Interviewer: The target is a bacterial cytotoxic translational repressor of a toxin-antitoxin stability system.

Target sequence: MASFQIIFTPASSAEITQLPTPLQVEVLREFDVLTSDFLEKHPDRFGIVRRPDRTLYRYRAGEYRIYFEKTSPGLVIHRVLHKNSLKDFAFRSQLPLSEDEVLAENPKFWELINSSDSKKR

Starting minibinder: GAEEFKEKLGKIIAAGSSDEASKLRKEEAAEVLKSSLETRLKVRDFVKEEIYKVGDKDPKLASELFILYIEFQPKYNQ

Here is the predicted structure of the unmutated complex.
Amino acid sequence: MASFQIIFTPASSAEITQLPTPLQVEVLREFDVLTSDFLEKHPDRFGIVRRPDRTLYRYRAGEYRIYFEKTSPGLVIHRVLHKNSLKDFAFRSQLPLSEDEVLAENPKFWELINSSDSKKR
Amino acid sequence: GAEEFKEKLGKIIAAGSSDEASKLRKEEAAEVLKSSLETRLKVRDFVKEEIYKVGDKDPKLASELFILYIEFQPKYNQ
Repeated sequence: MASFQIIFTPASSAEITQLPTPLQVEVLREFDVLTSDFLEKHPDRFGIVRRPDRTLYRYRAGEYRIYFEKTSPGLVIHRVLHKNSLKDFAFRSQLPLSEDEVLAENPKFWELINSSDSKKR
Repeated sequence: GAEEFKEKLGKIIAAGSSDEASKLRKEEAAEVLKSSLETRLKVRDFVKEEIYKVGDKDPKLASELFILYIEFQPKYNQ
């Protein structure tokens, strides 16, 4: 098995199946064309949530955010979250921090990402 | 193998979104899950193409097929 793989966690599996169908198709099309080369050549096409030991990428699908991480066989999609579910993590009382920058500094956000291997339902 | 699963699933998908068709798709999916990872991923890719064909024409069917697409993925932490 040498092909680039898109892997869903238990959490992201449950979350993505609840998206409206047009967004599910959009996500399939967008991630279907991803290869390791494309991700490396176009890192600025995705939001980046970075801490010293870890880089997370973000794709915006309508009102949803898809957080994924590069892995040996391809990508792991950790969470598929509505923007409203991010409000408590992405508090921005002061300019100029972006949403991604605020999330990168919030340990509770990283706990949410790290819990992706457990099913929410 | 994979070609037999694709042929059978293709016929059941063409039958539409009825409750009977949905039951048959779930039964066939269960058989696919017993197969090798290589076979399952080939069937997964077939299901992906079927989702594209269905699109907005039958949202219930498309959503059910999307569930199968997710079920056929490699297991996280394998």

Designer: All the structures and binding effects we discuss come from computation, not measurement.

Interviewer: The first candidate changes the binder by Ile51→Trp/Phe66→Thr. What do the original residues do?

Designer: Ile51, in helix 3, rests against target Leu28, while Phe66, in helix 4, covers target Ile16, Gln24 and Leu28. Predicted binding is weaker, and no reliable pose emerges. Tryptophan may crowd this largely nonpolar patch, or threonine may leave it exposed.

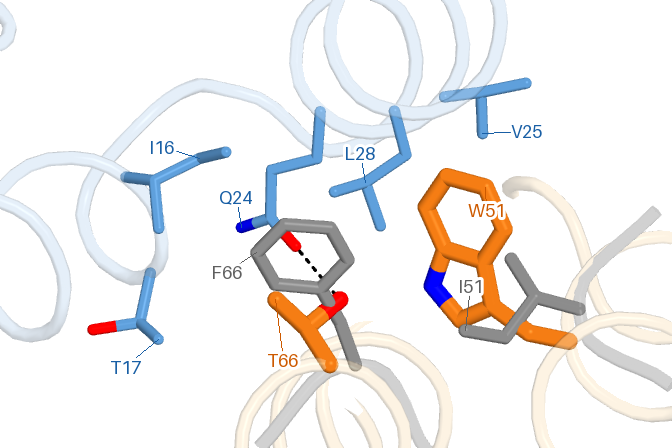
Phe66→Thr/Ile51→Trp near target Ile16, Gln24 and Leu28, with old side chains gray, new ones orange and target residues blue. Only one of the repeated predictions is pictured each time, with dashes for its possible hydrogen bonds; the discussion ignores those that don't recur across predictions.

Interviewer: What about Ile51→Met/Phe66→Lys?

Designer: Replacing those same two neighbors of target Leu28 is predicted to weaken binding greatly. The placement is uncertain, but burying lysine's charge could be costly.

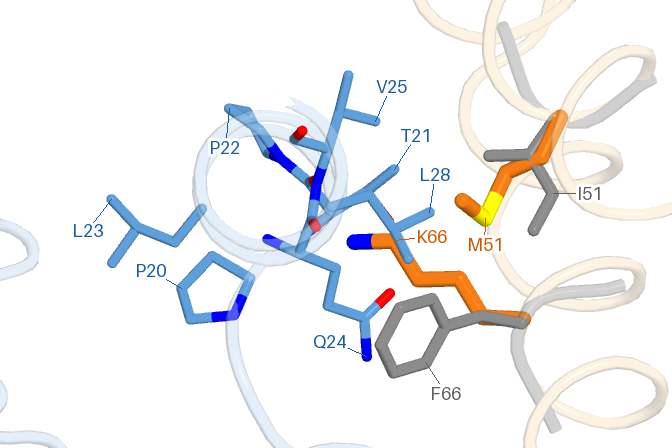
Phe66→Lys/Ile51→Met, overlaid on the earlier pose, near target Gln24, Val25 and Leu28.

Interviewer: And Ser63→Tyr/Phe66→Thr/Tyr76→Phe?

Designer: Besides Phe66, this alters Ser63, which grazes target Thr21 and Gln24 from helix 4, and loop residue Tyr76, which lies against target Ile7, Thr9, Val76 and Asp117. It is a far poorer predicted binder, with no dependable pose. Added bulk, a lost ring and a lost hydroxyl could each contribute.

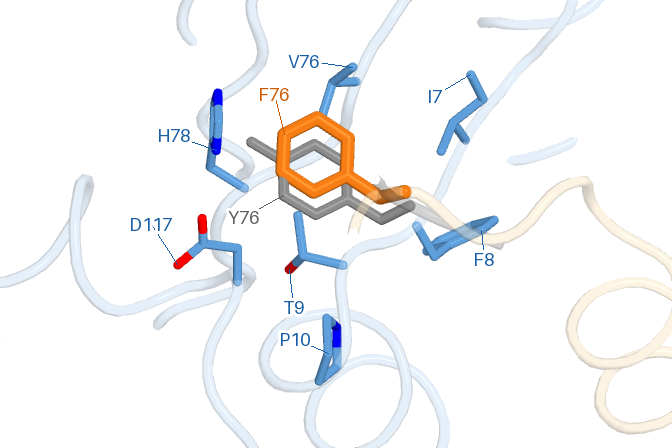
Tyr76→Phe beside target Ile7, Thr9, Val76 and Asp117.

Interviewer: How does Tyr52→Gln/Phe66→Thr fare?

Designer: Tyr52, in helix 3, contacts target Leu28 and Arg29, so both rings border Leu28. The pair is predicted to be damaging. The binder's position is unresolved, though smaller polar residues probably cover that leucine less well.

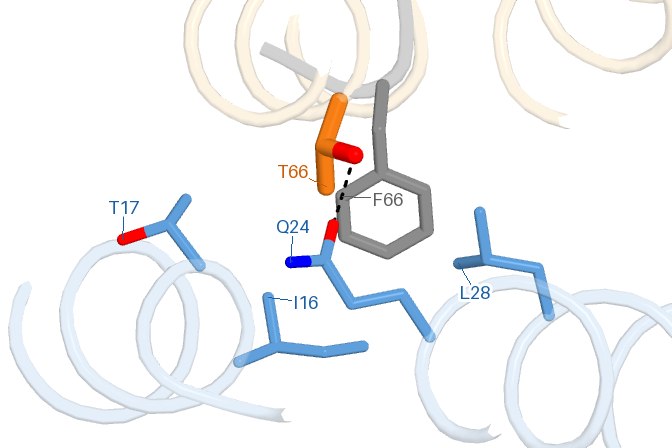
Phe66→Thr near target Ile16, Gln24 and Leu28.

Interviewer: Next is Arg44→Pro/Ile51→Gln/Phe66→Leu.

Designer: Arg44 hydrogen-bonds to target Gln5, and the other two flank target Leu28. Predicted binding is much weaker, without a trustworthy pose. Proline may disrupt helix 3, and glutamine brings polarity to a greasy contact.

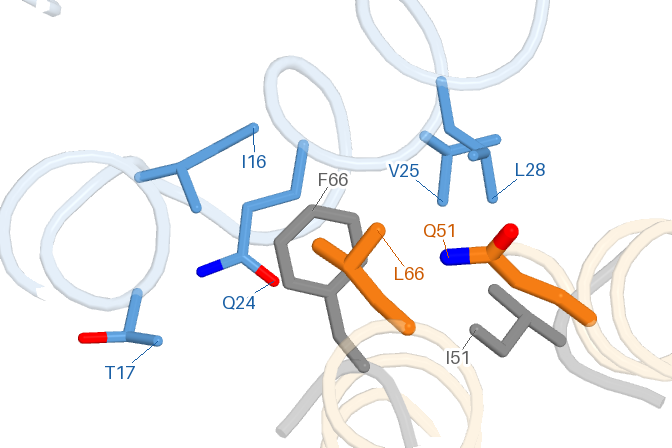
Phe66→Leu/Ile51→Gln near target Ile16, Gln24 and Leu28.

Interviewer: What happens with Ala62→Arg/Phe66→Met?

Designer: Ala62 skims target Thr21, a helical turn from Phe66 and its patch. These changes are predicted to weaken binding sharply. There are no reliable contacts to read, but arginine may be too large, or flexible methionine a poor substitute for a flat ring.

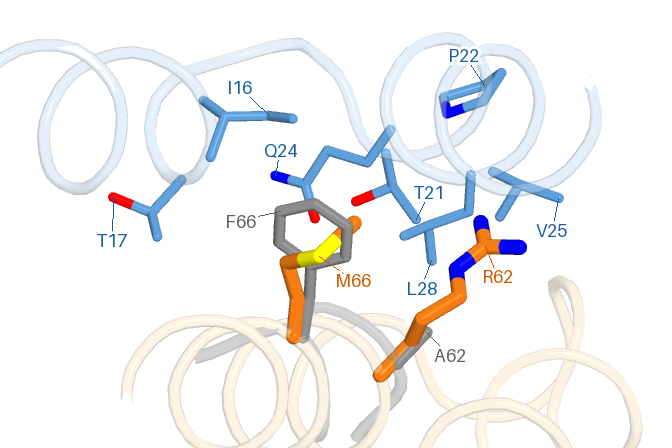
Phe66→Met/Ala62→Arg near target Ile16, Thr21, Gln24 and Leu28.

Interviewer: And Leu41→Asn/Phe66→Leu/Gln73→His?

Designer: Alongside Phe66, this replaces Leu41 in helix 3, marginally near target Gln5, and loop residue Gln73, which brushes target Ile6 and Phe8. The set is predicted to be tolerated, about level with the start, which remains the running best. The pose shifts: Leu66 keeps only target Gln24, His73 meets target Gln5 and Ile7, and Arg44 hydrogen-bonds to the target's Ile6 backbone. Those gains may offset the lost ring.

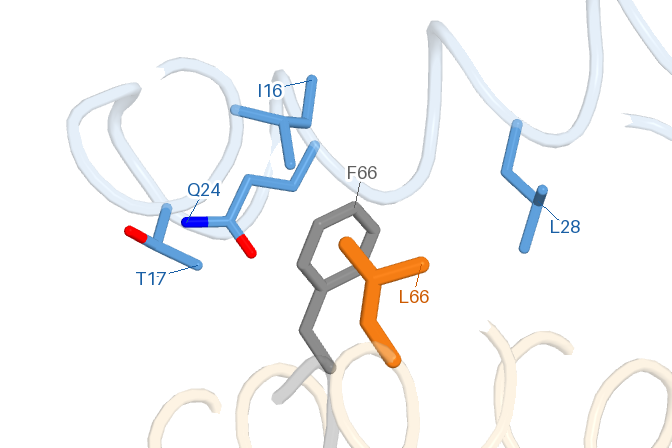
Phe66→Leu near target Ile16, Gln24 and Leu28.

Interviewer: What of Tyr52→Asn/Pro74→Arg/Tyr76→Val?

Designer: Tyr52 borders target Leu28 and Arg29, loop residue Pro74 grazes target Gln5 and Ile7, and Tyr76 spans target Ile7, Thr9, Val76 and Asp117. This is predicted to be severely damaging, and the docking is uncertain. Shrinking both tyrosines plausibly removes too much contact surface.

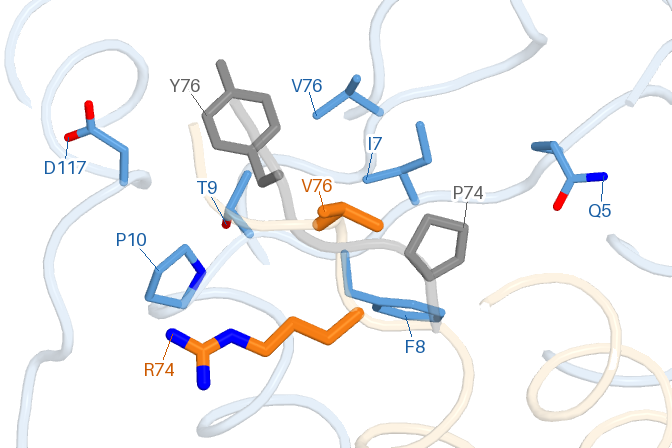
Tyr76→Val/Pro74→Arg, overlaid on the earlier pose, near target Gln5, Ile7 and Thr9.

Interviewer: Then Leu41→Gly/Asp56→Ala/Gln73→Met?

Designer: Leu41 and Gln73 lightly touch the target's strand around Gln5 to Phe8, and loop residue Asp56 has no lasting partner. The candidate is a poorer predicted binder with no settled pose. Such faint contacts explain little, though glycine could loosen helix 3.

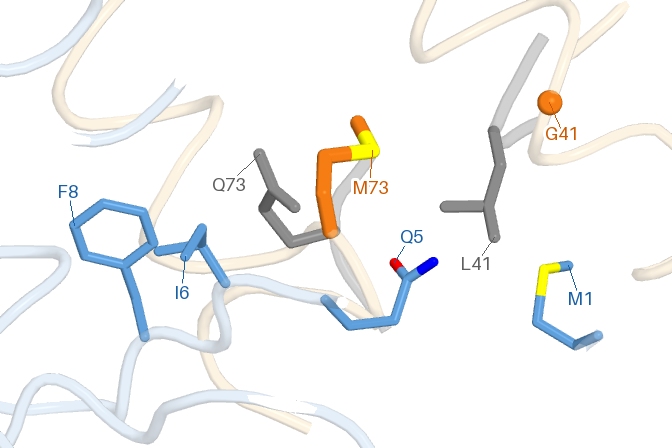
Gln73→Met/Leu41→Gly, overlaid on the earlier pose, near target Gln5, Ile6 and Phe8.

Interviewer: How about Leu41→Val/Arg44→His/Ser63→Asn?

Designer: Leu41 grazes target Gln5, Arg44 hydrogen-bonds to it, and Ser63 skims target Thr21 and Gln24. Predicted binding is essentially unchanged, so the start stays. His44 loses that bond, but Asn63 forms one with target Gln24 and Gln73 with the target's Phe8 backbone, perhaps an even trade.

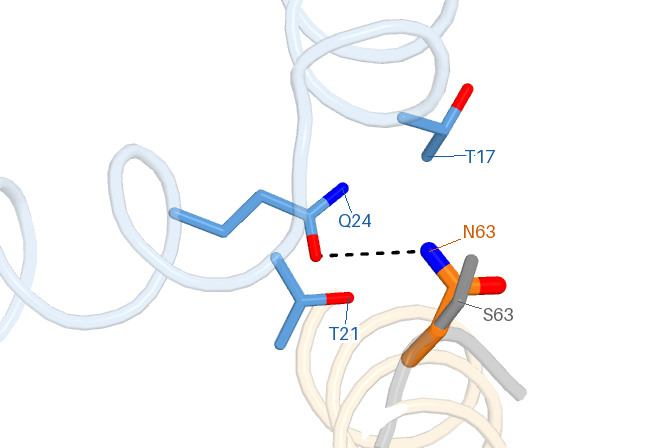
Ser63→Asn near target Thr17, Thr21 and Gln24.

Interviewer: What does Tyr52→Phe/Glu71→Ala do?

Designer: Tyr52 lies against target Leu28 and Arg29, while Glu71, in helix 4, makes no sustained contact. The pair is predicted to strengthen binding greatly and becomes the running best. Phe52 keeps both partners and adds a backbone hydrogen bond with Arg29. Leu41 settles against target Gln5, and Arg44 and Gln73 hydrogen-bond to the target's backbone at Ile6 and Phe8, respectively. Dropping the hydroxyl may ease burial, or alanine may steady the helix, but neither change is isolated.

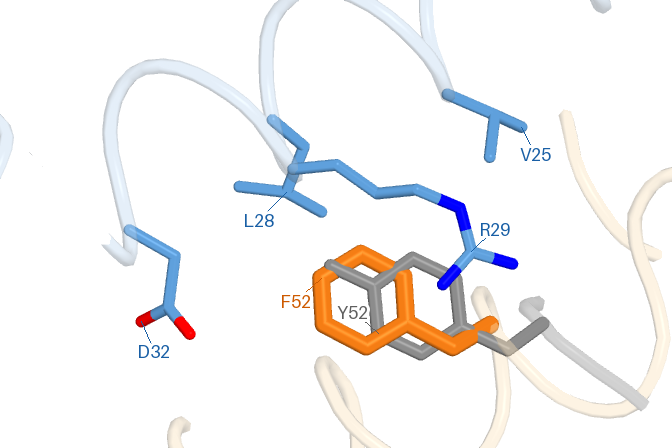
Tyr52→Phe beside target Val25, Leu28, Arg29 and Asp32.

Interviewer: On that design, what about Ala15→Leu/Ser63→Thr?

Designer: Ala15, in helix 1, has no regular target contact, and Ser63 only brushes target Thr21 and Gln24. Predicted binding is far weaker. Thr63 hydrogen-bonds to target Thr21, but the contacts just gained by Leu41, Arg44 and Phe52 disappear. The larger Leu15 might disturb the binder's fold, though the cause is unclear.

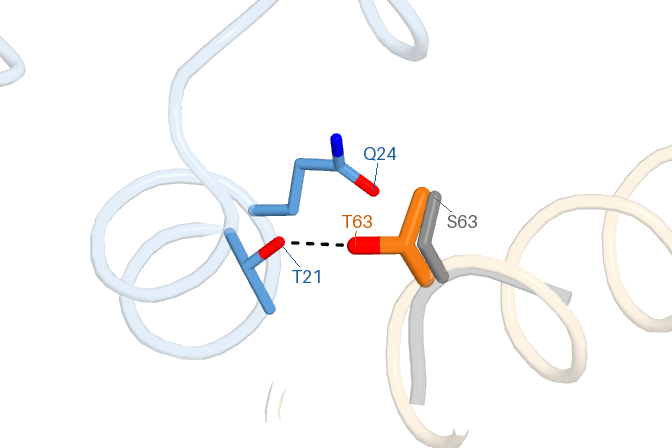
Ser63→Thr near target Thr21 and Gln24.

Interviewer: And Phe52→Lys/Gly55→Ala?

Designer: Phe52 contacts target Leu28 and Arg29, and loop residue Gly55 grazes target Val25. This is predicted to be tolerated, roughly matching the running best without replacing it. Lys52 loses the backbone bond but keeps both neighbors, probably through its long carbon chain. Ser63 gains a hydrogen bond to target Thr21 and Tyr69 reaches target Phe8, which may compensate.

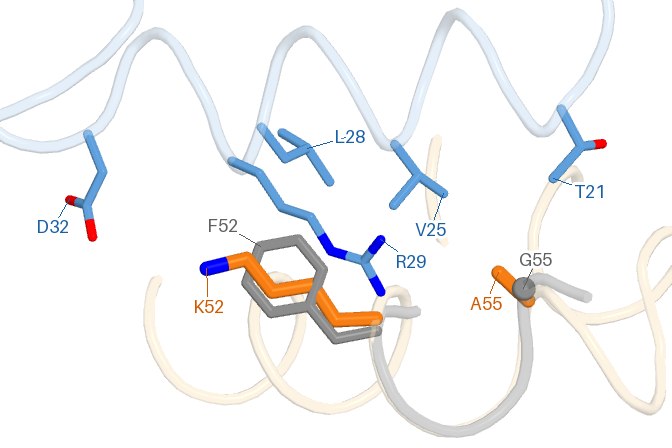
Phe52→Lys/Gly55→Ala near target Val25, Leu28 and Arg29.

Interviewer: What about Phe52→Met/Gly55→Val/Gln73→Ser?

Designer: The first two again face target Val25, Leu28 and Arg29. Gln73 now touches target Ile7 and hydrogen-bonds to the target's Phe8 backbone. The result is a much poorer predicted binder. Val55 meets target Val25, but positions 52 and 73 lose their hydrogen bonds, Pro59 leaves target Thr21 and Tyr76 leaves target Ile7. Serine may be too short, or valine may strain the loop.

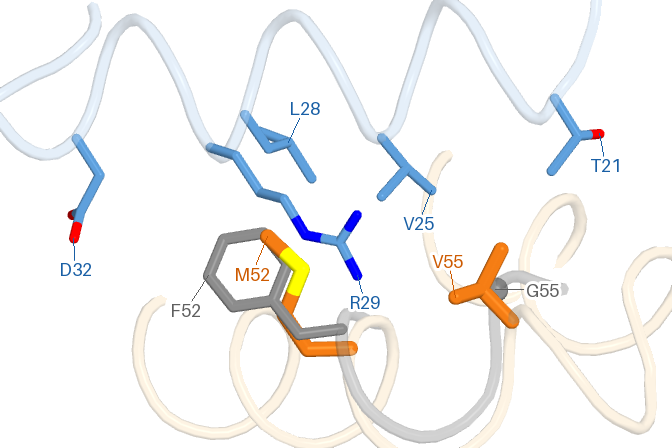
Phe52→Met/Gly55→Val near target Val25, Leu28 and Arg29.

Interviewer: Next comes Phe52→Ser/Phe66→Met/Gln73→Leu.

Designer: Both rings border target Leu28, with Phe66 also covering target Phe8, Ile16 and Gln24, while Gln73 bonds to the target's strand. Replacing all three is predicted to be highly damaging and leaves no convincing pose. It probably sacrifices both nonpolar cover and a polar anchor.

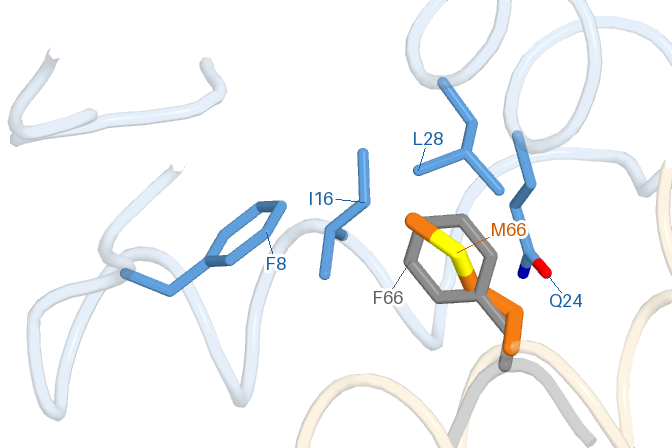
Phe66→Met near target Phe8, Ile16, Gln24 and Leu28.

Interviewer: How does Ser36→Asp/Ser63→Thr/Pro74→Glu compare?

Designer: Loop residue Ser36 has no steady partner, Ser63 skims target Thr21 and Gln24, and Pro74 rests against target Gln5 and Ile7. Predicted binding is stronger, making this the running best. Thr63 touches target Thr17 and hydrogen-bonds to target Gln24, while Glu74 makes backbone and side-chain hydrogen bonds with target Gln5. Arg44 switches to the target's Phe4 backbone, and Phe52 loses its backbone bond but reaches target Val25. The new polar pairings may help, but threonine also appeared alongside Leu15 in a much poorer predicted binder, so it earns no separate credit.

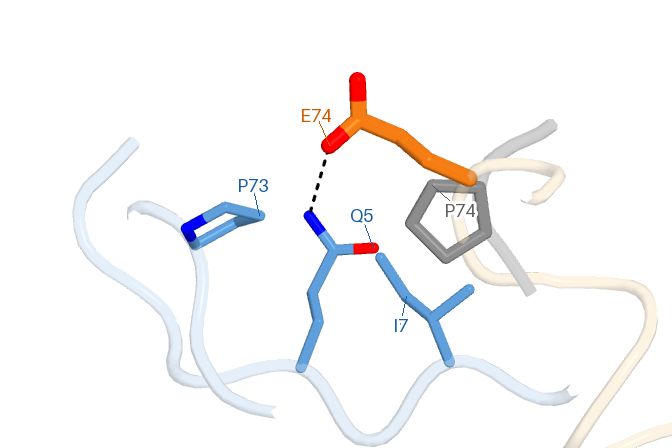
Pro74→Glu near target Gln5, Ile7 and Pro73.

Interviewer: From there, Glu20→Lys/Thr63→Ser/Phe66→Leu?

Designer: Glu20, in helix 2, has no persistent contact. Thr63 engages target Thr17 and Gln24, and Phe66 covers target Phe8, Ile16, Gln24 and Leu28. The changes are predicted to weaken binding. Ser63 keeps the Gln24 bond but loses Thr17, and Leu66 loses Phe8 and Leu28. The smaller side chains probably fill the site less well, this time without enough compensation.

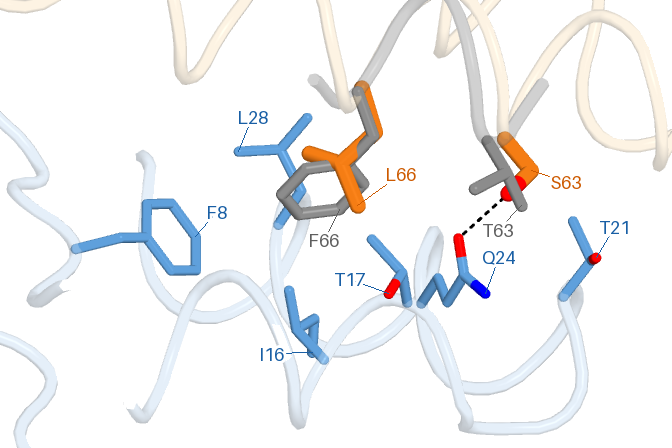
Phe66→Leu/Thr63→Ser near target Phe8, Thr17, Gln24 and Leu28.

Interviewer: Which design is best overall?

Designer: The one carrying Ser36→Asp/Tyr52→Phe/Ser63→Thr/Glu71→Ala/Pro74→Glu, a far better predicted binder than the start, with a confidently modelled interface.

Final sequence: GAEEFKEKLGKIIAAGSSDEASKLRKEEAAEVLKSDLETRLKVRDFVKEEIFKVGDKDPKLATELFILYIAFQEKYNQ

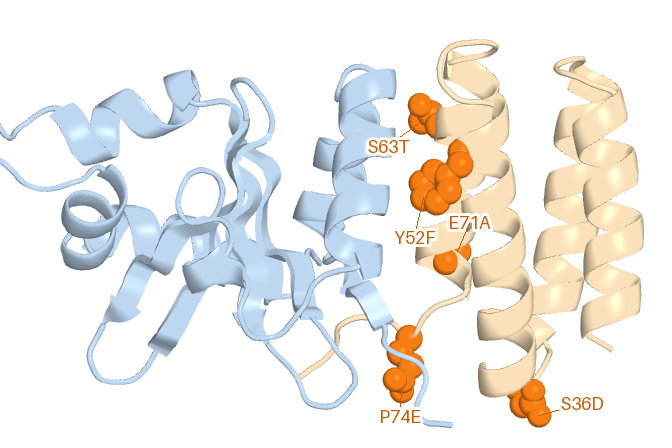
The final complex, with the target pale blue, the binder pale orange and side chains that differ from the start as orange spheres.

Interviewer: So what does this target want from a binder?

Designer: The predictions favor nonpolar cover over target Phe8, Ile16, Val25 and Leu28, supplied by binder Ile51, Phe52, Phe66, Tyr69 and Ile70. Phenylalanine is preferred at 66, since only leucine ever holds level there, and only in a shifted pose. Position 52 suits phenylalanine, though long-chained lysine is tolerated alongside Ala55.

Around that core, they favor polar partners. Arg44, Gln73 and Glu74 hydrogen-bond along target Phe4 to Ile6, Thr63 pairs with target Gln24, and Lys48 forms a salt bridge with target Asp32. Binder Tyr76 lays its ring near target Ile7 and Thr9 and hydrogen-bonds to target Asp117.

They argue against small or charged residues at 66, short polar ones at 52, replacing Tyr76, and proline or glycine within helix 3. Every candidate combines changes, so these preferences remain inferences.